A lysine marks this site on the target, an ECF-subfamily RNA polymerase sigma-70 factor from Sphingobacterium. It meets the backbone of a binder loop, beside a stretch of greasy helical surface. The binder is a three-helix miniprotein of 63 residues. All structures and outcomes here come from computational prediction, not measurement, and real binding may differ.

The target sequence, possibly a single domain: MEEIWLKLRKGDTEAFRVFFYSHKDAIYKYAFLHLKDEELAADIVQEVFLKFWNKVKSIDPHQNIRAYLYTITKHTVLEELRKKALFSNFINHTQYQHTEGSNSNEEQQAFQELQTIYHQAISSLPEKRKEIYQLSKLENRSNQEIAEHLSISPNTVRDQLVKAHKSVKTYILSMSNYILPLLLIIKKIFF

The starting binder: SFKEEFKESFSELLEKVEEAIEESEDGELSEEEWDEMLMDLNGPAVLALILIYAYYKIKKAMQ

Predicted complex (target, then binder):
Amino acid sequence: MEEIWLKLRKGDTEAFRVFFYSHKDAIYKYAFLHLKDEELAADIVQEVFLKFWNKVKSIDPHQNIRAYLYTITKHTVLEELRKKALFSNFINHTQYQHTEGSNSNEEQQAFQELQTIYHQAISSLPEKRKEIYQLSKLENRSNQEIAEHLSISPNTVRDQLVKAHKSVKTYILSMSNYILPLLLIIKKIFF
Amino acid sequence: SFKEEFKESFSELLEKVEEAIEESEDGELSEEEWDEMLMDLNGPAVLALILIYAYYKIKKAMQ
Repeated sequence: MEEIWLKLRKGDTEAFRVFFYSHKDAIYKYAFLHLKDEELAADIVQEVFLKFWNKVKSIDPHQNIRAYLYTITKHTVLEELRKKALFSNFINHTQYQHTEGSNSNEEQQAFQELQTIYHQAISSLPEKRKEIYQLSKLENRSNQEIAEHLSISPNTVRDQLVKAHKSVKTYILSMSNYILPLLLIIKKIFF
Repeated sequence: SFKEEFKESFSELLEKVEEAIEESEDGELSEEEWDEMLMDLNGPAVLALILIYAYYKIKKAMQ
């Protein structure tokens, strides 16, 4: 057991395979017990072993490596349960009606935060890409108009916009700690 | 204003996404279909669709 642990730290893929098959069923059962979803539990198993593989070299040599694996498992399942709880609150508006303060002040602040996040995502773009994106998406200029203004081809404008949209999407989604709470506030506006 | 445009876009886009999902064979939109929809939008509507995307990804993960 300590010998296989040392091999895992060296990145030995055969040792990883043996360790994976020794533990995958226990991790799956734990995840299924809490999540009640076969496909999600299988996804949790894969996520746990990816996290473990990426971190095994940085683990304190005196730690119990199995206990570390099950700590990762517990935290990963808890993250999924937290997402489910936030999602359930987002769908079931009766629960958060009891926690409401002044709705117009919260609403205005939430939209200011969303607008700030959107402009931060745009600001993160390389300068040339940002200019094209702003002309297109904030000033509503056509690809042809932008191409003429900047003396580039319309195909270059389109390629830059594709890359910009993907970067803006990635940036906003990386703000996950803000997205779910803001969705709860925004959903209430639509009720 | 940003708020008014966002609210109108969110409602309209949510309905369009729900119709597109209902018409799909597997009850999902592909990542390419989501990205194509983003390309057609301007201003606050872009942010609205990204949030709808997050909503459906979370919803699917919880089913």

That lysine is the target's Lys137, reached by the loop after binder helix 2. Helix 1 lies against the target's Phe111 and Phe190, and helix 3 against its Leu114, Tyr118 and Ile172. Residues numbered above 63 belong to the target, and lower ones to the binder unless stated otherwise. Each mutant is built on and compared with the current lead, initially the starting binder.

## Mutant 1: positions 43 and 50

Gly43 to Ser with Ile50 to Asp ranks worse. Loop residue Gly43 had hydrogen-bonded through its backbone to the target's Tyr118 and Lys137, while Ile50 in helix 3 rested against Lys169, Ile172 and Leu173. The mutant cannot be placed reliably, so its contacts are unknown. Crowding the loop or putting charge on a greasy surface could each be responsible.

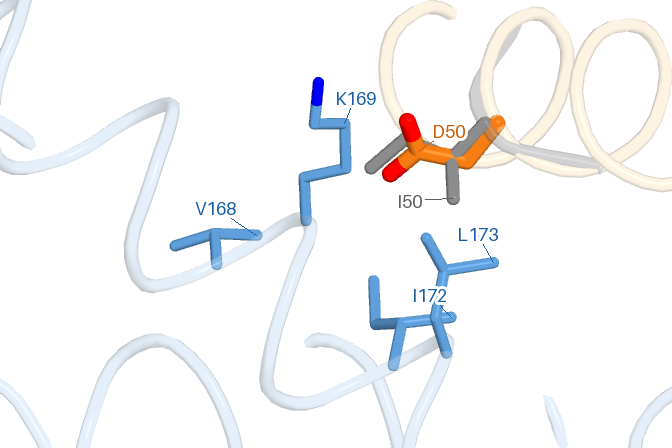
Ile50 to Asp, overlaid on the earlier pose near Val168, Lys169, Ile172 and Leu173, with the old side chain gray, the new one orange and target residues blue. Each close-up shows one of several predicted models, with close polar atoms joined by dashes; a bond that most other predictions lack is treated as absent in the text.

## Mutant 2: positions 35 and 42

Asp35 to Ser plus Asn42 to Ser leaves predicted binding essentially unchanged. Helix 2 loses the Asp35 salt bridge to the target's Lys169, and Ser42 only grazes Lys137 and Asn140, where asparagine made hydrogen bonds. These polar links seem dispensable, perhaps because water can replace them.

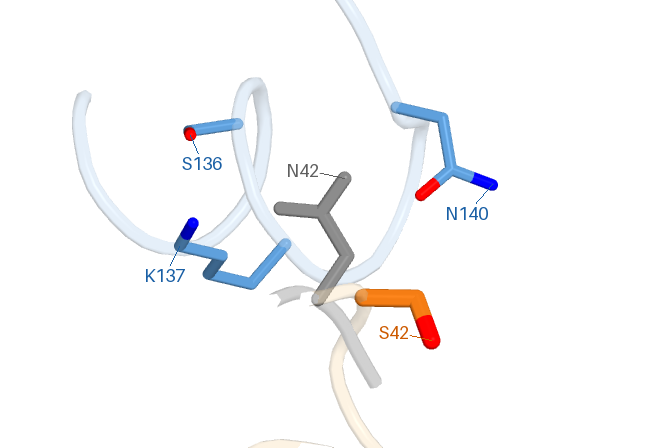
Asn42 to Ser beside the target's Ser136, Lys137 and Asn140.

## Mutant 3: positions 38 and 41

With Leu38 to Phe and Leu41 to Ala, the ranking holds level. Phe38 keeps leucine's contact with the target's His165, reaches Lys169 and adds a backbone hydrogen bond to Lys137, though helix 1 loses some packing. Ala41 retains its own bond to Lys137, which needs only backbone.

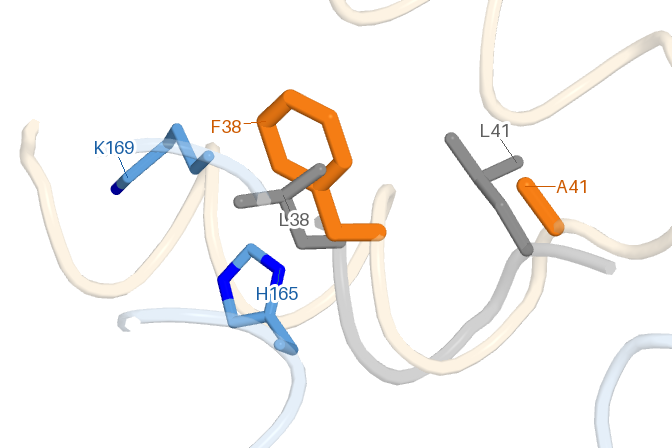
Leu38 to Phe and Leu41 to Ala, with the target's His165 and Lys169.

## Mutant 4: positions 59 and 63

Lys59 to Leu and Gln63 to Asn together rank about the same. Neither original residue, at the binder's tail end, holds the target steadily. The pose shifts, but Leu59 finds no lasting partner and Asn63 merely brushes the target's Phe20.

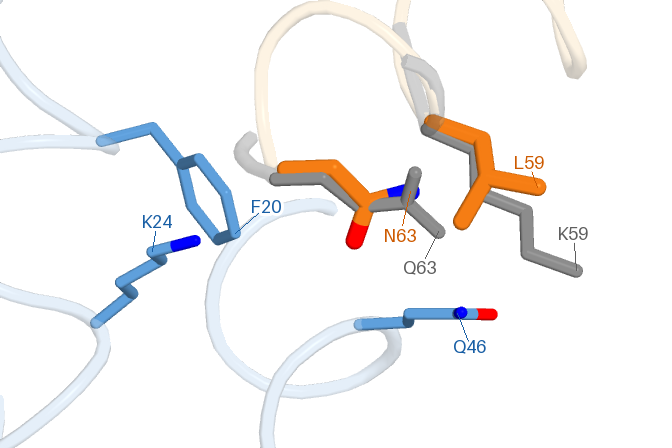
Lys59 to Leu and Gln63 to Asn near the target's Phe20, Lys24 and Gln46, with the old binder overlaid on the new pose.

## Mutant 5: positions 46 and 59

Pairing Val46 to Ile with Lys59 to Phe makes little predicted difference. Early in helix 3, the longer Ile46 adds the target's Lys137 to valine's partners, Tyr118 and His165. Phe59 newly meets the target's Gln46, Leu180 and Leu184. Extra contact alone does not guarantee a better rank.

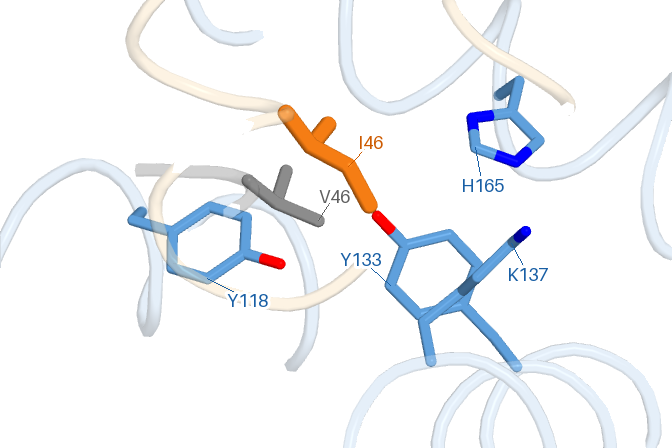
Val46 to Ile among the target's Tyr118, Tyr133, Lys137 and His165.

## Mutant 6: positions 11 and 31

Ser11 to Gln with Glu31 to His ranks alongside the current lead. Gln11 in helix 1 leans on the target's Phe190, which serine scarcely reached, while His31 in helix 2 gives up the salt bridge to Lys169. Either that bridge matters little or the changes offset each other.

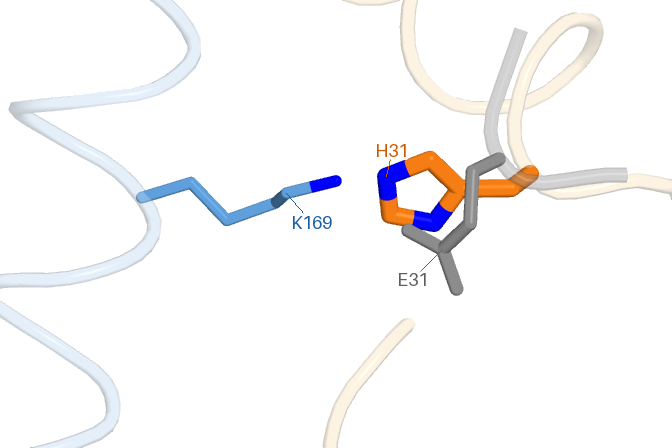
Glu31 to His near the target's Lys169.

## Mutant 7: positions 3 and 14

Lys3 to Glu with Leu14 to Lys, both in helix 1, is predicted to boost binding. Glu3 stays against the target's Phe111 but loses lysine's salt bridge to Glu107. Lys14 reaches Phe191, whereas leucine had no steady partner, and Tyr55 gains contact with Lys187. Lysine's long chain can lie along an aromatic ring, which may help, though neither substitution is tested alone. Both enter the current lead.

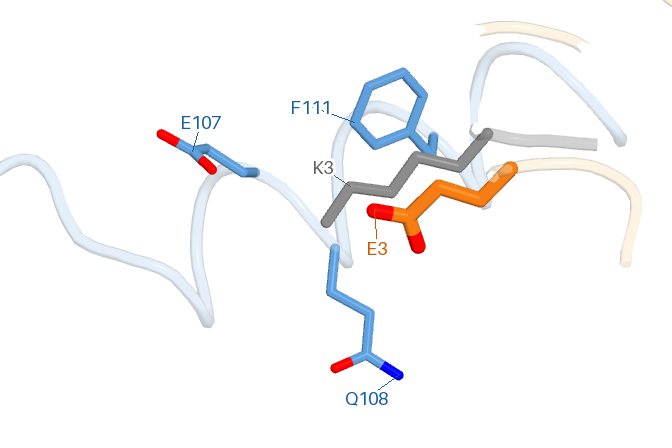
Lys3 to Glu beside the target's Glu107, Gln108 and Phe111.

## Mutant 8: positions 10 and 62

The ranking hardly moves for Phe10 to Met plus Met62 to Ile. Of phenylalanine's target partners, Ile186, Phe190 and Phe191, Met10 keeps only Phe190, and Ile62 lets go of Phe87. Phe2 meanwhile gains Phe111 and Tyr118, possibly compensating. A flexible hydrophobic residue appears tolerable at position 10.

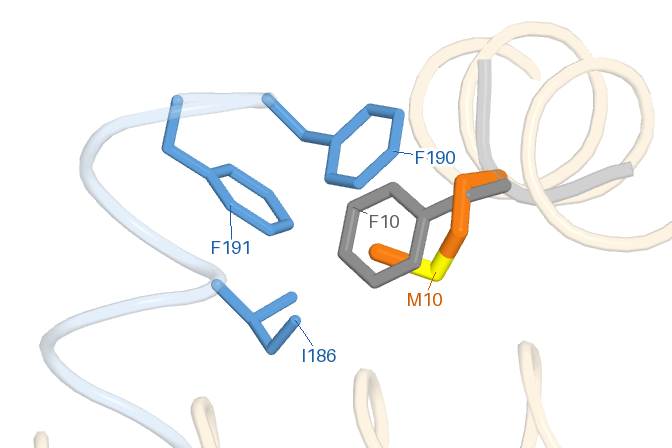
Phe10 to Met facing the target's Ile186, Phe190 and Phe191.

## Mutant 9: positions 41 and 51

Leu41 to Glu with Leu51 to Glu is predicted to diminish binding sharply. Leu41 had offered a backbone bond to the target's Lys137, and Leu51 in helix 3 nestled against Leu114 and Leu183. No trustworthy pose emerges. Burying a carboxylate among leucines is a plausible cause, although Glu41 may contribute.

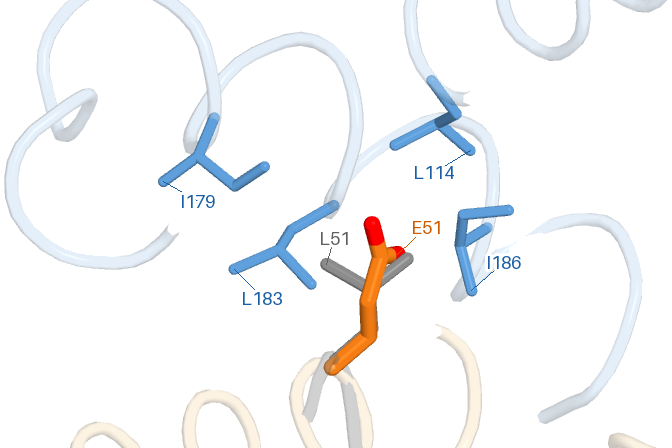
Leu51 to Glu, overlaid on the earlier pose among the target's Leu114, Ile179, Leu183 and Ile186.

## Mutant 10: positions 2 and 50

Combining Phe2 to Asn and Ile50 to Glu ranks worse. The pose shifts, with Asn2 touching the target's Phe111 where phenylalanine touched Gln115. Glu50 retains Ile172 but loses Lys169, forming no salt bridge despite the opposite charges. This suggests that the lysine offers position 50 mainly its hydrocarbon stem.

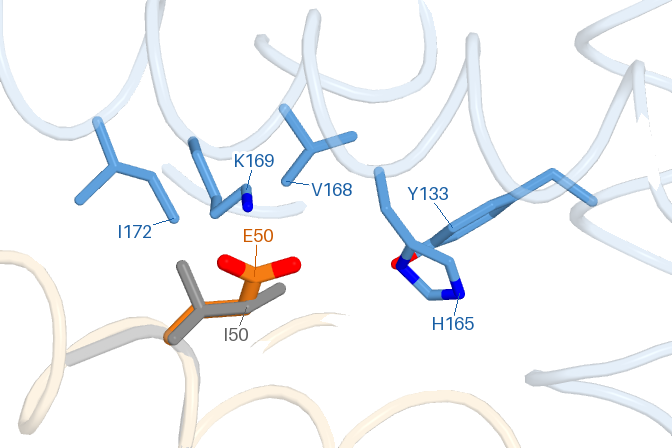
Ile50 to Glu near the target's His165, Lys169 and Ile172, with the old binder overlaid on the new pose.

## Mutant 11: positions 6 and 39

Predicted binding diminishes with Phe6 to Val and Met39 to Thr. Val6 keeps the target's Phe111 but falls short of Ile186 and Phe190. Thr39, in helix 2, preserves the backbone bond to Lys137 while losing methionine's packing against Leu161, Val162 and His165. Both short, branched replacements probably leave hydrophobic surface uncovered.

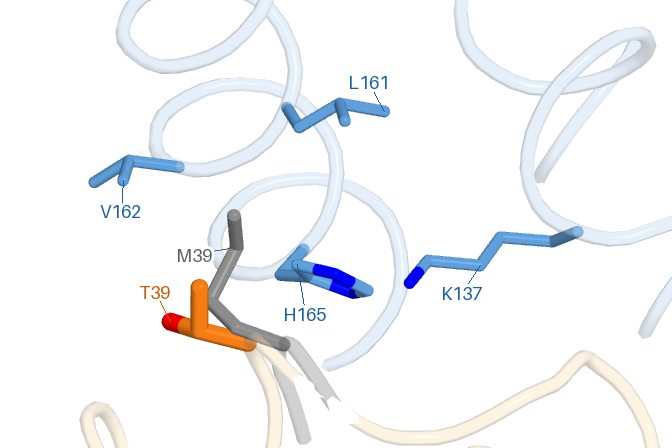
Met39 to Thr with the target's Lys137, Leu161, Val162 and His165.

## Mutant 12: positions 14 and 50

Lys14 to Tyr plus Ile50 to Ala ranks worse than the current lead. Tyr14 loses lysine's contact with the target's Phe191, and Ala50 touches Ile172 but no longer Lys169. Alanine adds no charge, so position 50 may need bulk as well as greasiness, though the loss at position 14 could also explain the result.

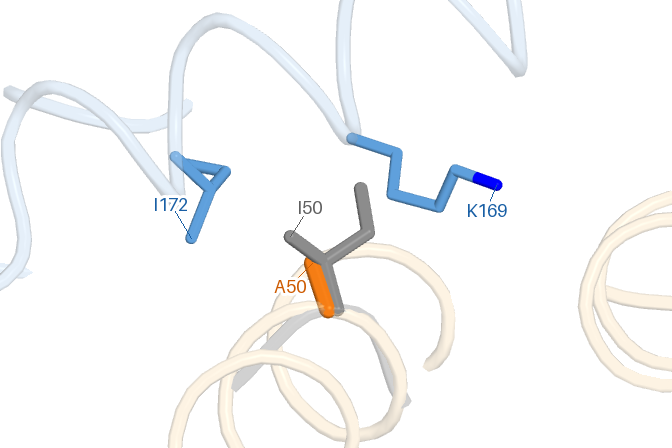
Ile50 to Ala by the target's Lys169 and Ile172, with the old binder overlaid on the new pose.

## Mutant 13: positions 47 and 51

Leu47 to Pro with Leu51 to Met is predicted to boost binding greatly. Pro47 keeps leucine's contacts with the target's Leu114 and Tyr118, and sits near the start of helix 3, where proline is more easily accommodated. Flexible Met51 extends beyond Leu114 and Leu183 to Ile179 and Ile186. Phe2 and Phe6 also gain Leu114, suggesting a snugger shared core. The credit belongs to the pair, and both are carried forward.

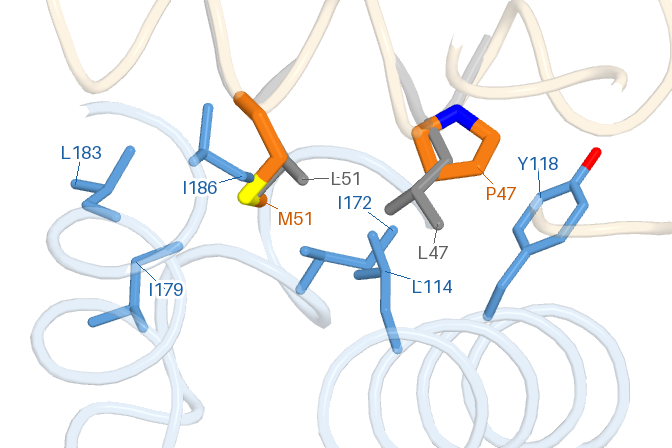
Leu47 to Pro and Leu51 to Met amid the target's Leu114, Tyr118, Ile179, Leu183 and Ile186.

## Mutant 14: positions 3 and 62

Glu3 to Leu and Met62 to Leu leave the rank about where it was. Leu3 still touches the target's Phe111 and removes a negative charge close to Glu107, while Leu62 loses methionine's contacts with Phe87 and Ile91. Glutamate itself thus seems unnecessary at position 3.

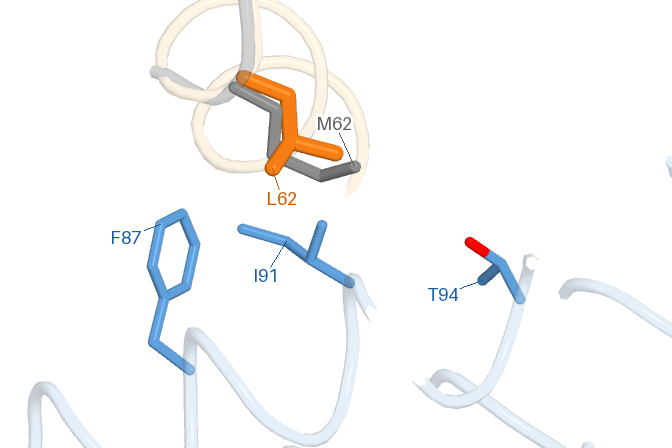
Met62 to Leu near the target's Phe87, Ile91 and Thr94.

## Mutant 15: positions 6 and 10

Phe6 to Glu with Phe10 to Val ranks far worse. The rings had together covered the target's Phe111, Leu114, Ile186, Phe190 and Phe191. In a shifted pose, Glu6 holds only Phe111 and Val10 only Ile189. A charge and a small side chain probably cannot replace this broad hydrophobic face of helix 1.

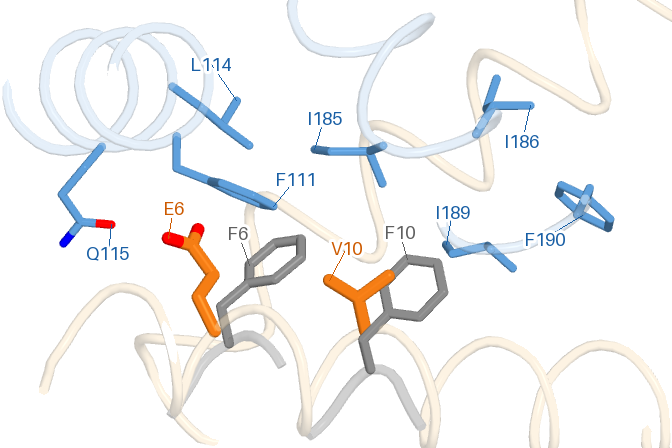
Phe6 to Glu and Phe10 to Val opposite the target's Phe111, Leu114, Ile186, Ile189 and Phe190.

## Mutant 16: positions 40 and 56

Little changes in predicted binding with Asp40 to Thr and Tyr56 to Ile. Asp40 in helix 2 only skimmed the target's Lys137, as Tyr56 in helix 3 did Phe191. Neither replacement makes steady contact, but there was apparently little to lose.

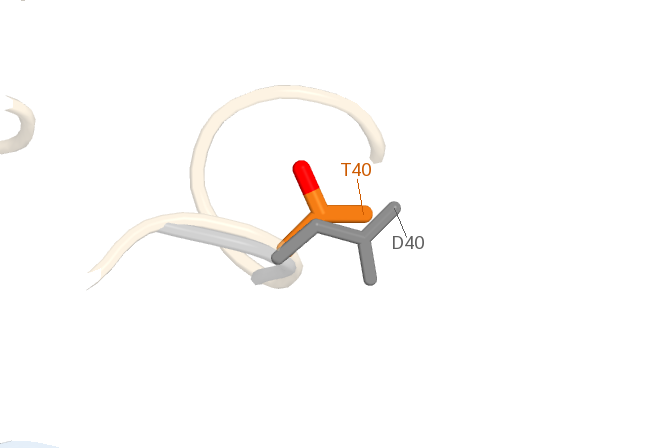
Asp40 to Thr, with the old binder overlaid on the new pose and no target residue close enough to draw.

## Mutant 17: positions 46 and 52

Val46 to Ile, now with Ile52 to Ala, ranks better. Valine here touched only the target's Tyr118, while isoleucine also reaches Lys137 and His165. Position 52 has no steady target contact before or after. Since Ile46 brought no gain in mutant 5, the benefit may depend on its new surroundings or on Ala52, and the contacts cannot settle which. Both join the current lead.

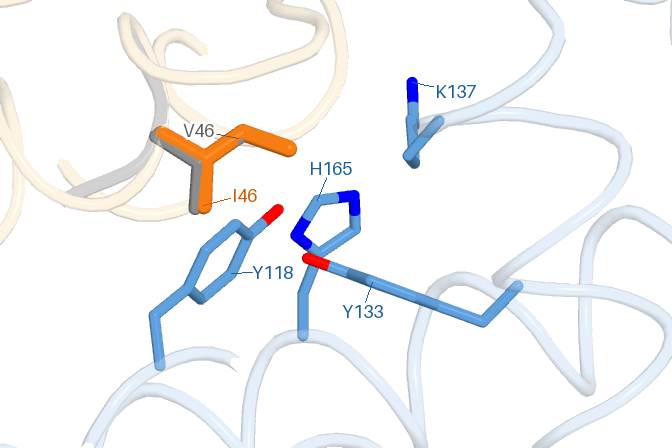
Val46 to Ile among the target's Tyr118, Tyr133, Lys137 and His165, with the old binder overlaid on the new pose.

## Mutant 18: positions 18 and 51

A large drop in predicted binding follows Glu18 to Thr with Met51 to Glu. Position 18, in helix 1, loses only a glancing touch on the target's Phe191. The pose shifts, and Glu51 hydrogen-bonds to Ser176 and keeps Leu182 and Ile186, but abandons Leu114, Ile179 and Leu183. Echoing mutant 9, one hydrogen bond seems poor payment for placing charge in this pocket.

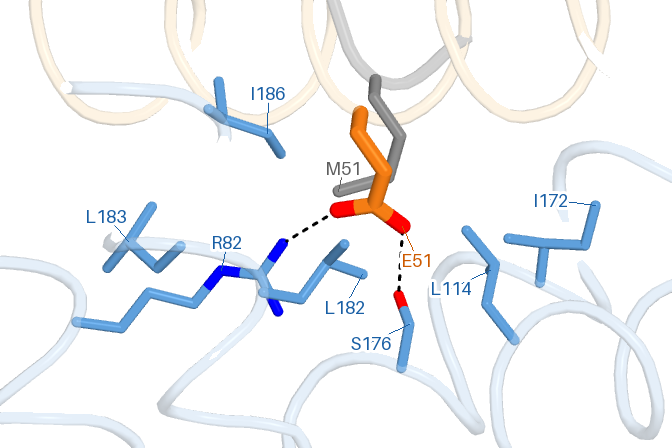
Met51 to Glu among the target's Leu114, Ser176, Leu182, Leu183 and Ile186.

## What the target wants

The best design overall is mutant 17, which ranks far better than the start and has a confidently predicted interface. It carries Lys3 to Glu, Leu14 to Lys, Val46 to Ile, Leu47 to Pro, Leu51 to Met and Ile52 to Ala.

Its sequence: SFEEEFKESFSELKEKVEEAIEESEDGELSEEEWDEMLMDLNGPAIPALIMAYAYYKIKKAMQ

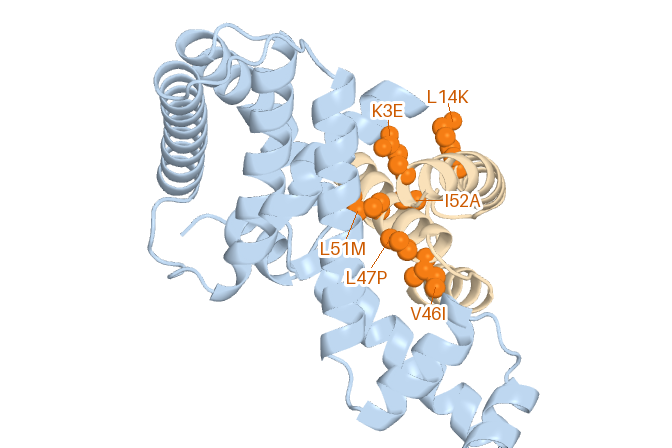
The final complex, with the target pale blue, the binder pale orange and side chains that differ from the start as orange spheres.

The predictions favor broad hydrophobic coverage, with the caveat that substitutions always came in pairs. Binder positions 6 and 10 suit large nonpolar side chains against the target's Phe111, Ile186 and Phe190, with Lys14 extending to Phe191. In helix 3, the favored set is Ile46 and Pro47 by Tyr118, Ile50 against Lys169 and Ile172, and Met51 in the pocket lined by Leu114 and Leu183. Met39 supplies a long nonpolar reach to Leu161 and Val162, and the loop through Gly43 presents backbone to Lys137.

The salt bridges to the target's Lys169 and the binder's tail appear more forgiving. The predictions argue most strongly against acidic side chains at binder positions 6, 50 and 51, and against shrinking the residues that cover the target's greasy surface.